# A minibinder for a response regulatory domain from Elusimicrobiota

A leucine lies at the middle of this binding site, on a helix flanked by acidic side chains and a proline-bearing loop. The target is a response regulatory domain-containing protein from unclassified Elusimicrobiota, possibly one domain of it, and the binder has 78 residues. Every structure and binding outcome here is predicted, not measured.

Target sequence: MPAPVYILIVDDDPMILDLMTATLESAGYRVTTATDAWQEVVQAQGLKIGLVISDIQMPGVGTGVDAVKHLRSLPTISPLLPVIFMTGLSLERAREMIPKDPKIRLIGKPLNFEELRVAIRELTGIDRPL

Starting binder, the first lead: MARRRRLTLSDLKLLLEFYKFSQSPEGPSSREARRKKRRMREELKRRGISPEKTDYIMGMGEKPLERYLERLERRARQ

Here is the predicted structure of the unmutated complex.
Amino acid sequence: MPAPVYILIVDDDPMILDLMTATLESAGYRVTTATDAWQEVVQAQGLKIGLVISDIQMPGVGTGVDAVKHLRSLPTISPLLPVIFMTGLSLERAREMIPKDPKIRLIGKPLNFEELRVAIRELTGIDRPL
Amino acid sequence: MARRRRLTLSDLKLLLEFYKFSQSPEGPSSREARRKKRRMREELKRRGISPEKTDYIMGMGEKPLERYLERLERRARQ
């Protein structure tokens, strides 16, 4: 049987990760999490990841955008891996930070789960009520 | 300063209580209601859940809190 496909959620706040995981898993998604870019790479190399949902701003060196660029460059990862960025910035400023890419979507914080459902459907074809 | 921590069952119950109290049709319109809301915010803050994080979580809605509460309650029964 094929290996299960995961959603990887990246945010430096474990409370947010727990809340998002509970919501997505209750809808039937398989979920794994990372609190930084290093954990993001470890998870993506250990599991089959079909979608990344990531905070655009992360503590440390670089941004969530830089982390995704690195992730997509890895030999075991599709350069077309779908990504949803979450941002507390204005959407105008956030759009300046992300590449123009048909496999990338942007959602504002606090996260609206109906917007997330739509973005997941557009990127993956999977539509599950959240 | 406390390390980044996870939400406990008790935290989730308090956050849900705060959510429901904040969603009352009249809002905090009495002195007593305002005092109760302030006490709940201070308790969350004492637990390491800042007012800003509380407002962020409230903006995500009730469903994430309910789903995580259900998850922790199931684990406690195992």
């Amino acid at each position: 049987m094929p290996a299960p496909v995961y959603i990887l959620i990246v945010d430096d706040d474990p409370m947010i990760l727990d809340l998002m995981t509970a919501t997505l898993e209750s809808a039937g998604y398989r979920v794994t999490t990372a609190t930084d870019a290093w954990q993001e790479v470890v998870q993506a190399q250990g599991l089959k990841i079909g979608l990344v949902i990531s905070d655009i701003q992360m503590p440390g060196v670089g941004t969530g955008v830089d982390a995704v660029k690195h992730l997509r460059s890895l030999p075991t990862i599709s350069p077309l891996l779908p990504v949803i960025f979450m941002t507390g910035l204005s959407l105008e400023r956030a759009r300046e930070m992300i590449p123009k890419d048909p496999k990338i979507r942007l959602i504002g914080k606090p996260l609206n789960f109906e917007e997330l459902r739509v973005a997941i459907r557009e990127l993956t074809g999977i539509d599950r009520p959240l | 300063m406390a390390r980044r921590r996870r939400l406990t069952l008790s935290d989730l119950k308090l956050l849900l209580e705060f959510y429901k109290f904040s969603q009352s049709p009249e809002g905090p319109s009495s002195r007593e209601a305002r005092r109760k809301k302030r006490r709940m915010r201070e308790e969350l803050k004492r637990r390491g859940i800042s007012p800003e994080k509380t407002d962020y979580i409230m903006g995500m809605g009730e469903k994430p809190l309910e789903r995580y509460l259900e998850r922790l309650e199931r684990r406690a029964r195992q």

The central leucine is the target's L19. With M15, I16 and F113 it forms a nonpolar patch, bordered by the acids D13, D18 and E25. The binder covers it with loop residues and its third and fourth helices.

## I49Y

Under the I49Y variant, interaction with the target is predicted to be strongly disfavoured. The binder's I49, in a loop, rests against the target's M15. With tyrosine there, no reliable complex emerges, so the larger, more polar ring may not fit the space. Isoleucine stays.

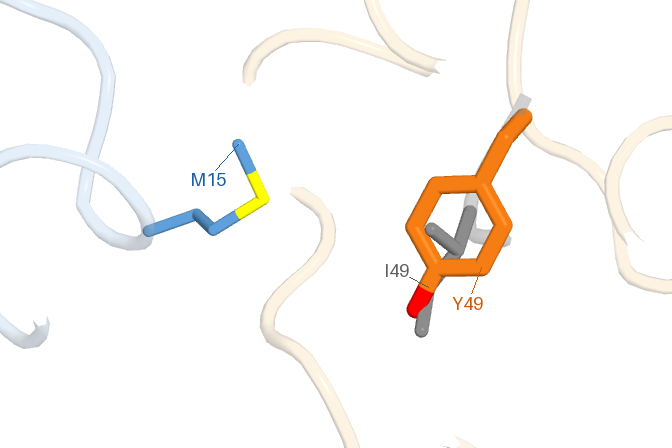
I49Y beside the target's M15, with the old side chain gray, the new one orange and target residues blue. Here and below, any dashes link polar atoms that lie close in one sampled model; the discussion ignores those that don't recur across predictions.

## K53R

Carrying K53R, the binder is predicted to bind more weakly than the current lead. K53, in helix 3, forms a salt bridge with the target's D13 and lies against M15. Arginine keeps both contacts, and the binder's R4 gains a bridge to D13, so the contacts do not explain the decline. Lysine is kept.

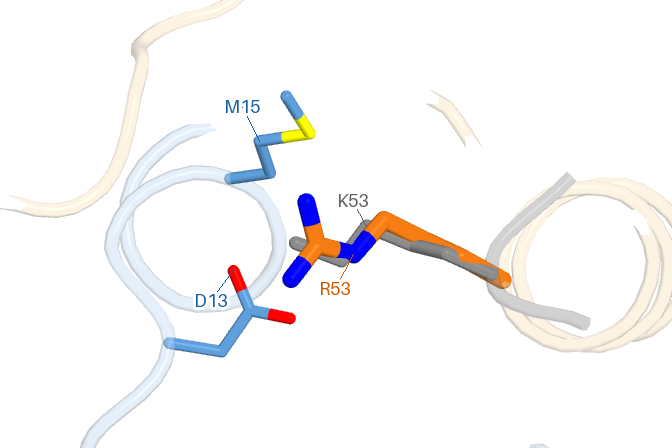
K53R with the target's D13 and M15.

## G59E

The G59E variant's affinity is estimated to be much higher than that of the current lead. G59, in helix 3, only grazes the target's P110 and L111, whereas glutamate packs against P110. Elsewhere, the binder's R4 stops packing against the target's D12.

Glutamate forms no salt bridge with the target here. The gain may come from its methylene groups covering the proline, from a steadier helix once the flexible glycine is gone, or from both. This variant becomes the current lead.

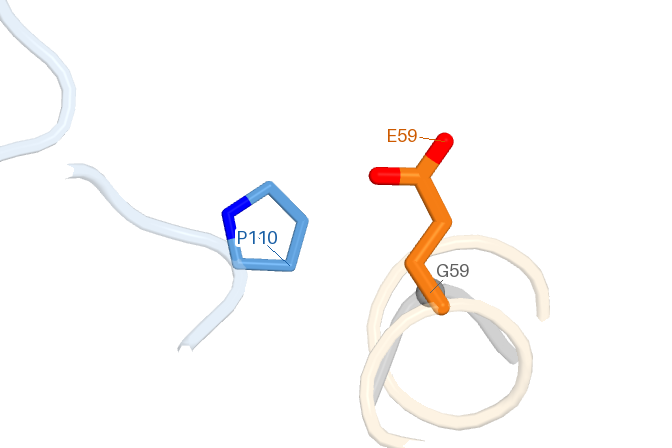
G59E with the target's P110.

## Y68W

Modeling suggests that, upon Y68W, the binder loses much of its affinity. Y68, in helix 4, hydrogen-bonds to the target's D18 and packs against D18, L19 and A22. Tryptophan gives no dependable pose, perhaps because its double ring is too broad for this spot. Tyrosine stays.

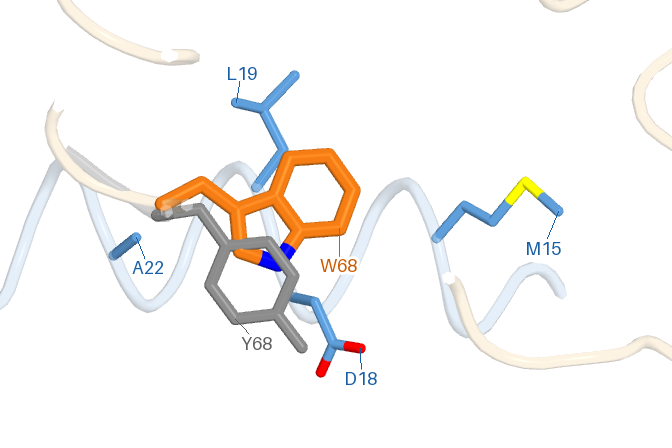
Y68W with the target's M15, D18, L19 and A22.

## P64R

What P64R does to predicted binding is reduce it sharply. P64, in helix 4, sits against the target's L19 and F113, and the arginine variant cannot be placed with confidence. A compact nonpolar ring suits this patch, where a long, charged side chain would probably be crowded and poorly solvated. Proline is retained.

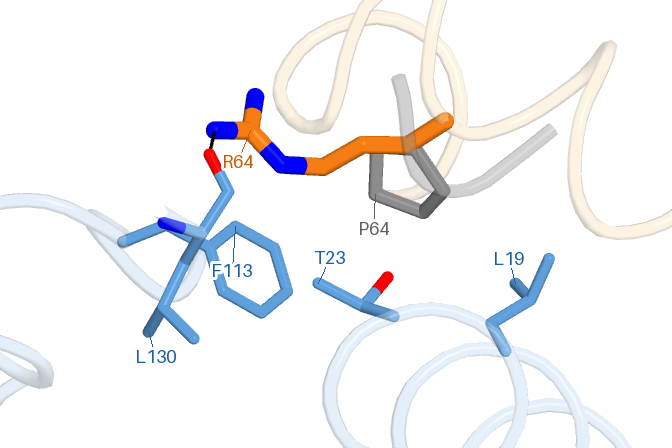
P64R with the target's L19, T23, F113 and L130.

## R4K

The model estimates that R4K leaves binding essentially unchanged. In the current lead, this loop arginine only brushes the target's P14, and lysine does the same. Exchanging one positive side chain for another seems to matter little at the periphery, and R4 remains.

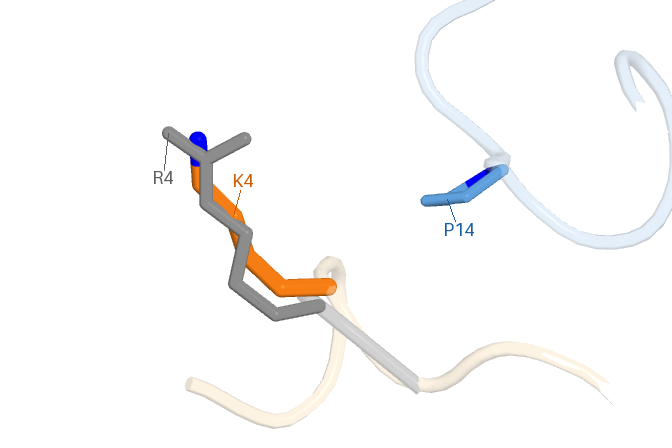
R4K with the target's P14.

## L65I

Under the L65I variant, the computed interaction is about the same. Leucine and isoleucine at this helix 4 position both make only glancing contact with the target's L19. The replacement preserves size and nonpolar character, and it is not carried forward.

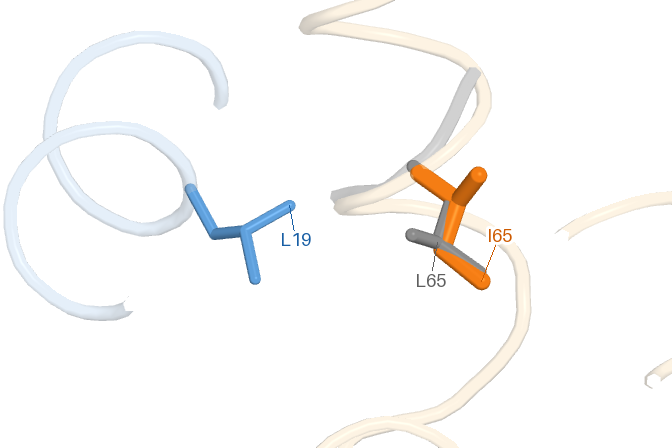
L65I with the target's L19.

## R67L

Carrying R67L, the binder is predicted to bind more strongly than the current lead. R67, in helix 4, lies across the target's A22, T23 and S26 and hydrogen-bonds to S26. Leucine gives up that bond but packs against the same residues.

These small, uncharged side chains offer arginine no counter-charge, so leucine plausibly covers them at a lower cost in desolvation and flexibility. The current lead now carries G59E and R67L.

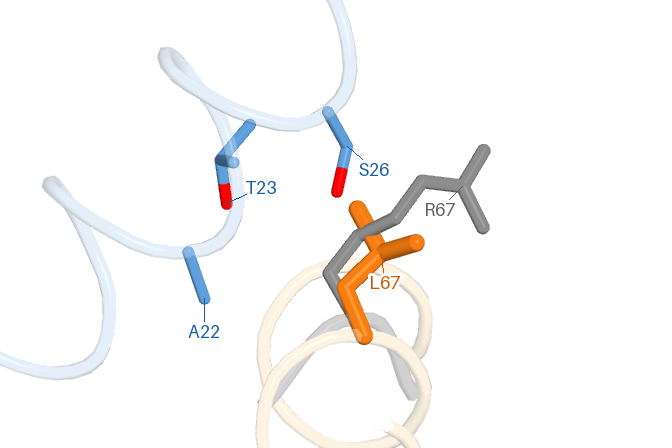
R67L with the target's A22, T23 and S26.

## I57G

The I57G variant's affinity is estimated to be far lower than that of the current lead. I57, in helix 3, packs against the target's L19, and with glycine no convincing pose is found. Removing the side chain probably leaves a gap over the leucine and may loosen the helix. Isoleucine stays.

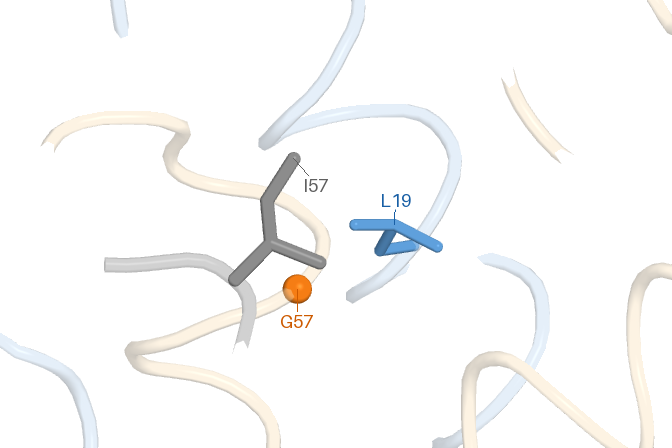
I57G, laid onto the earlier design's pose, with the target's L19.

## Y68A

Modeling suggests that, upon Y68A, the binder retains its affinity. Alanine loses the tyrosine's hydrogen bond and packing with the target's D18, and scarcely reaches L19 and A22. The tyrosine's contacts thus appear dispensable, which points to bulk, more than the missing hydroxyl, as the trouble with tryptophan. With no gain, the current lead keeps Y68.

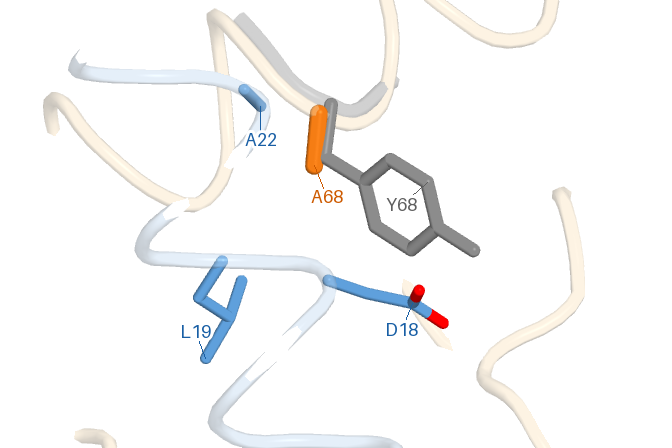
Y68A with the target's D18, L19 and A22.

## L65I alongside L67

What L65I does to predicted binding, now that the lead contains L67, is essentially nothing. Either side chain again just skims the target's L19, so the two isomers look interchangeable. L65 remains.

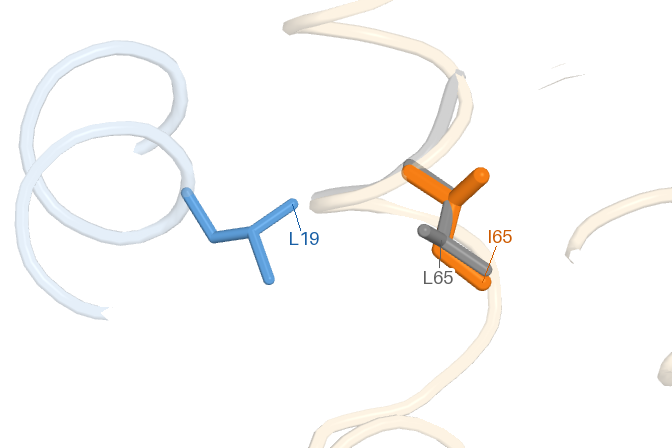
L65I with the target's L19.

## M40Y

The model estimates that M40Y makes no real difference to binding. Position 40 lies in the binder's helix 2, where neither methionine nor tyrosine makes lasting contact with the target. The replacement is not adopted.

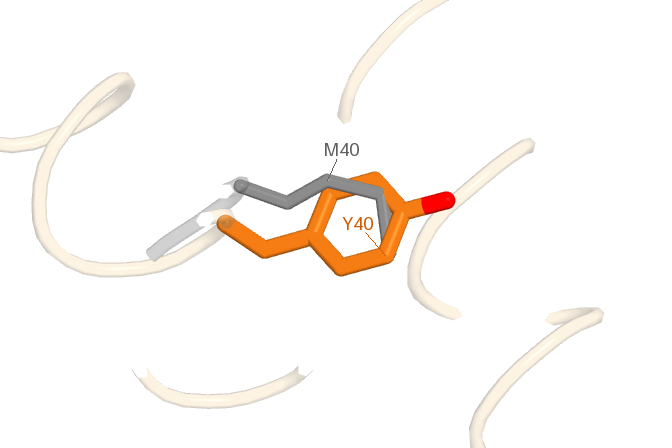
M40Y, with no target residue close enough to be drawn.

## R4K alongside L67

Under the R4K variant, interaction with the target is predicted to be unaffected. Where arginine only brushes the target's P14, lysine this time packs against it and hydrogen-bonds to the backbone of D12. Added contacts on a presumably mobile loop need not add stability, and the current lead keeps R4.

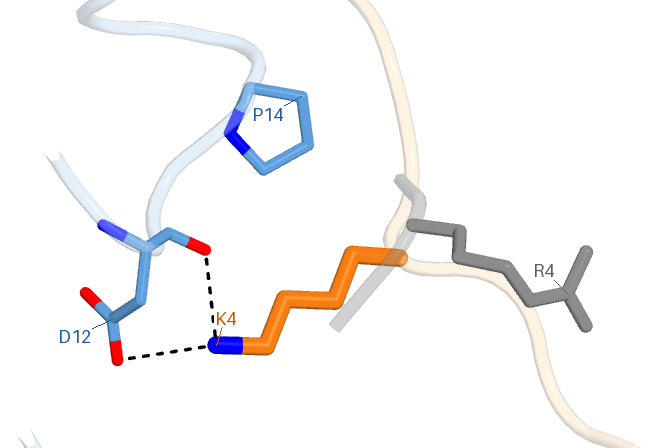
R4K with the target's D12 and P14.

## K53E

Carrying K53E, the binder is expected to be far weaker than the current lead. The lysine's salt bridge to the target's D13 and its packing on M15 both vanish, and glutamate finds no steady partner. The binder's R5 also loses M15.

Repulsion from D13 is a likely cause. Since arginine also fares worse than lysine, positive charge alone seems insufficient, and shape may matter too. Lysine stays.

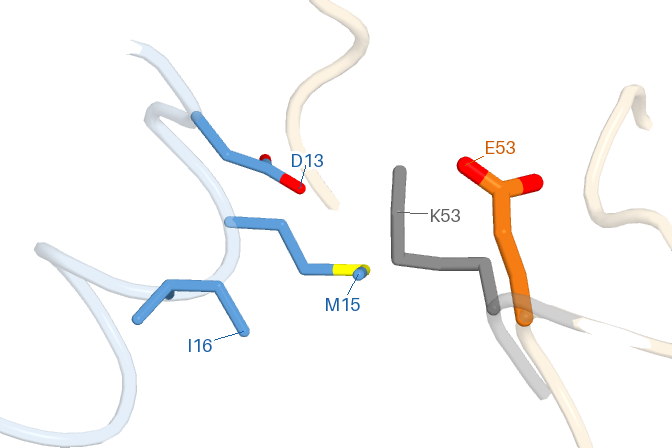
K53E with the target's D13, M15 and I16.

## Y68W alongside L67

The Y68W variant's affinity is estimated to be much lower than that of the current lead. This time a pose is available: tryptophan packs against the target's M15, D18 and L19, but lacks the tyrosine's hydrogen bond to D18 and its contact with A22.

Meanwhile, the binder's R5 loses the target's M15, and its L7 and I57 both lose L19. Given that alanine is tolerated, the large ring probably does harm by displacing these neighbours. Tyrosine is kept.

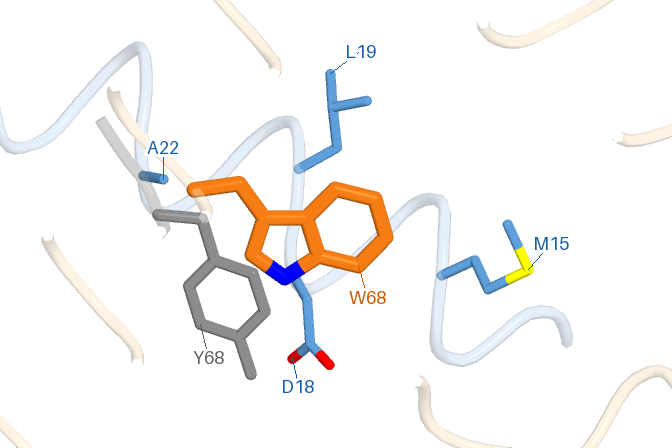
Y68W with the target's M15, D18, L19 and A22.

## I57K

Modeling suggests that, upon I57K, the binder's affinity falls steeply. Isoleucine's packing against the target's L19 gives way to a complex with no trustworthy pose. Lysine would bring a charge onto a nonpolar surface. Together with the glycine result, this implies a need for hydrophobic bulk, and I57 is retained.

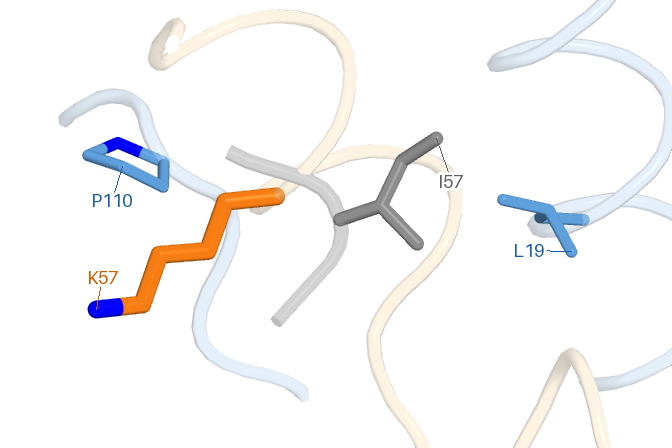
I57K, laid onto the earlier design's pose, with the target's L19 and P110.

## L65Q

What L65Q does to predicted binding is reduce it greatly. Leucine hardly meets the target's L19, yet glutamine leaves the binder without a settled pose. So slight a contact does not explain the loss. Because isoleucine is tolerated, a nonpolar residue may be needed to support the binder's own fold. Leucine stays.

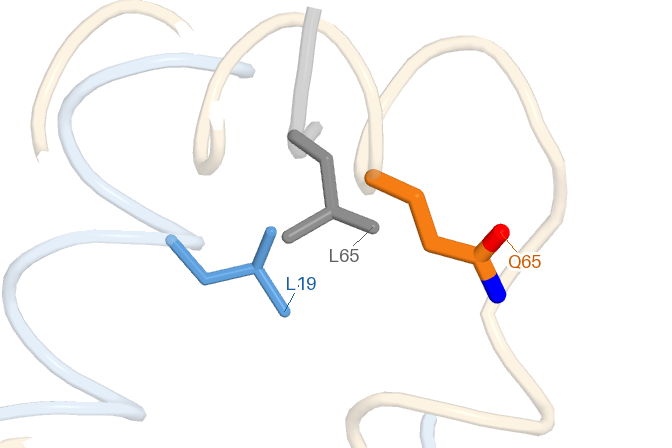
L65Q with the target's L19.

## The resulting design

The best design overall carries G59E and R67L. It is predicted to bind far better than the starting binder, and its interface is modelled with confidence.

Final binder: MARRRRLTLSDLKLLLEFYKFSQSPEGPSSREARRKKRRMREELKRRGISPEKTDYIMEMGEKPLELYLERLERRARQ

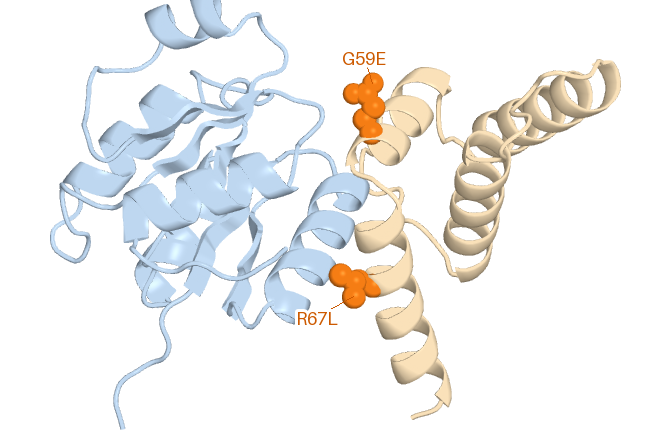
The final complex, with the target pale blue, the binder pale orange and the side chains that differ from the start as orange spheres.

## What the target wants from a binder

The predictions favour close nonpolar cover of the target's M15, L19 and F113. On the binder, that means isoleucine at 49 and 57 and a compact proline at 64, joined by L7 and M60, which are untested. Position 65 favours an aliphatic residue despite its slight contact.

Around this centre, the predictions favour binder K53 opposite the target's D13, E59 against P110, and L67 over A22, T23 and S26. The binder's R6 and R71 pair with the target's D18 and E25, and its Y56 lies on I16, K109 and P110, though none of these is varied. Binder position 68 accepts tyrosine or alanine, while 4 and 40 tolerate the replacements tried.

The choices to avoid on the binder are tyrosine at 49, tryptophan at 68, glycine or lysine at 57, arginine at 64 and glutamine at 65. At 53, glutamate is strongly disfavoured, and even arginine is predicted to serve less well than lysine.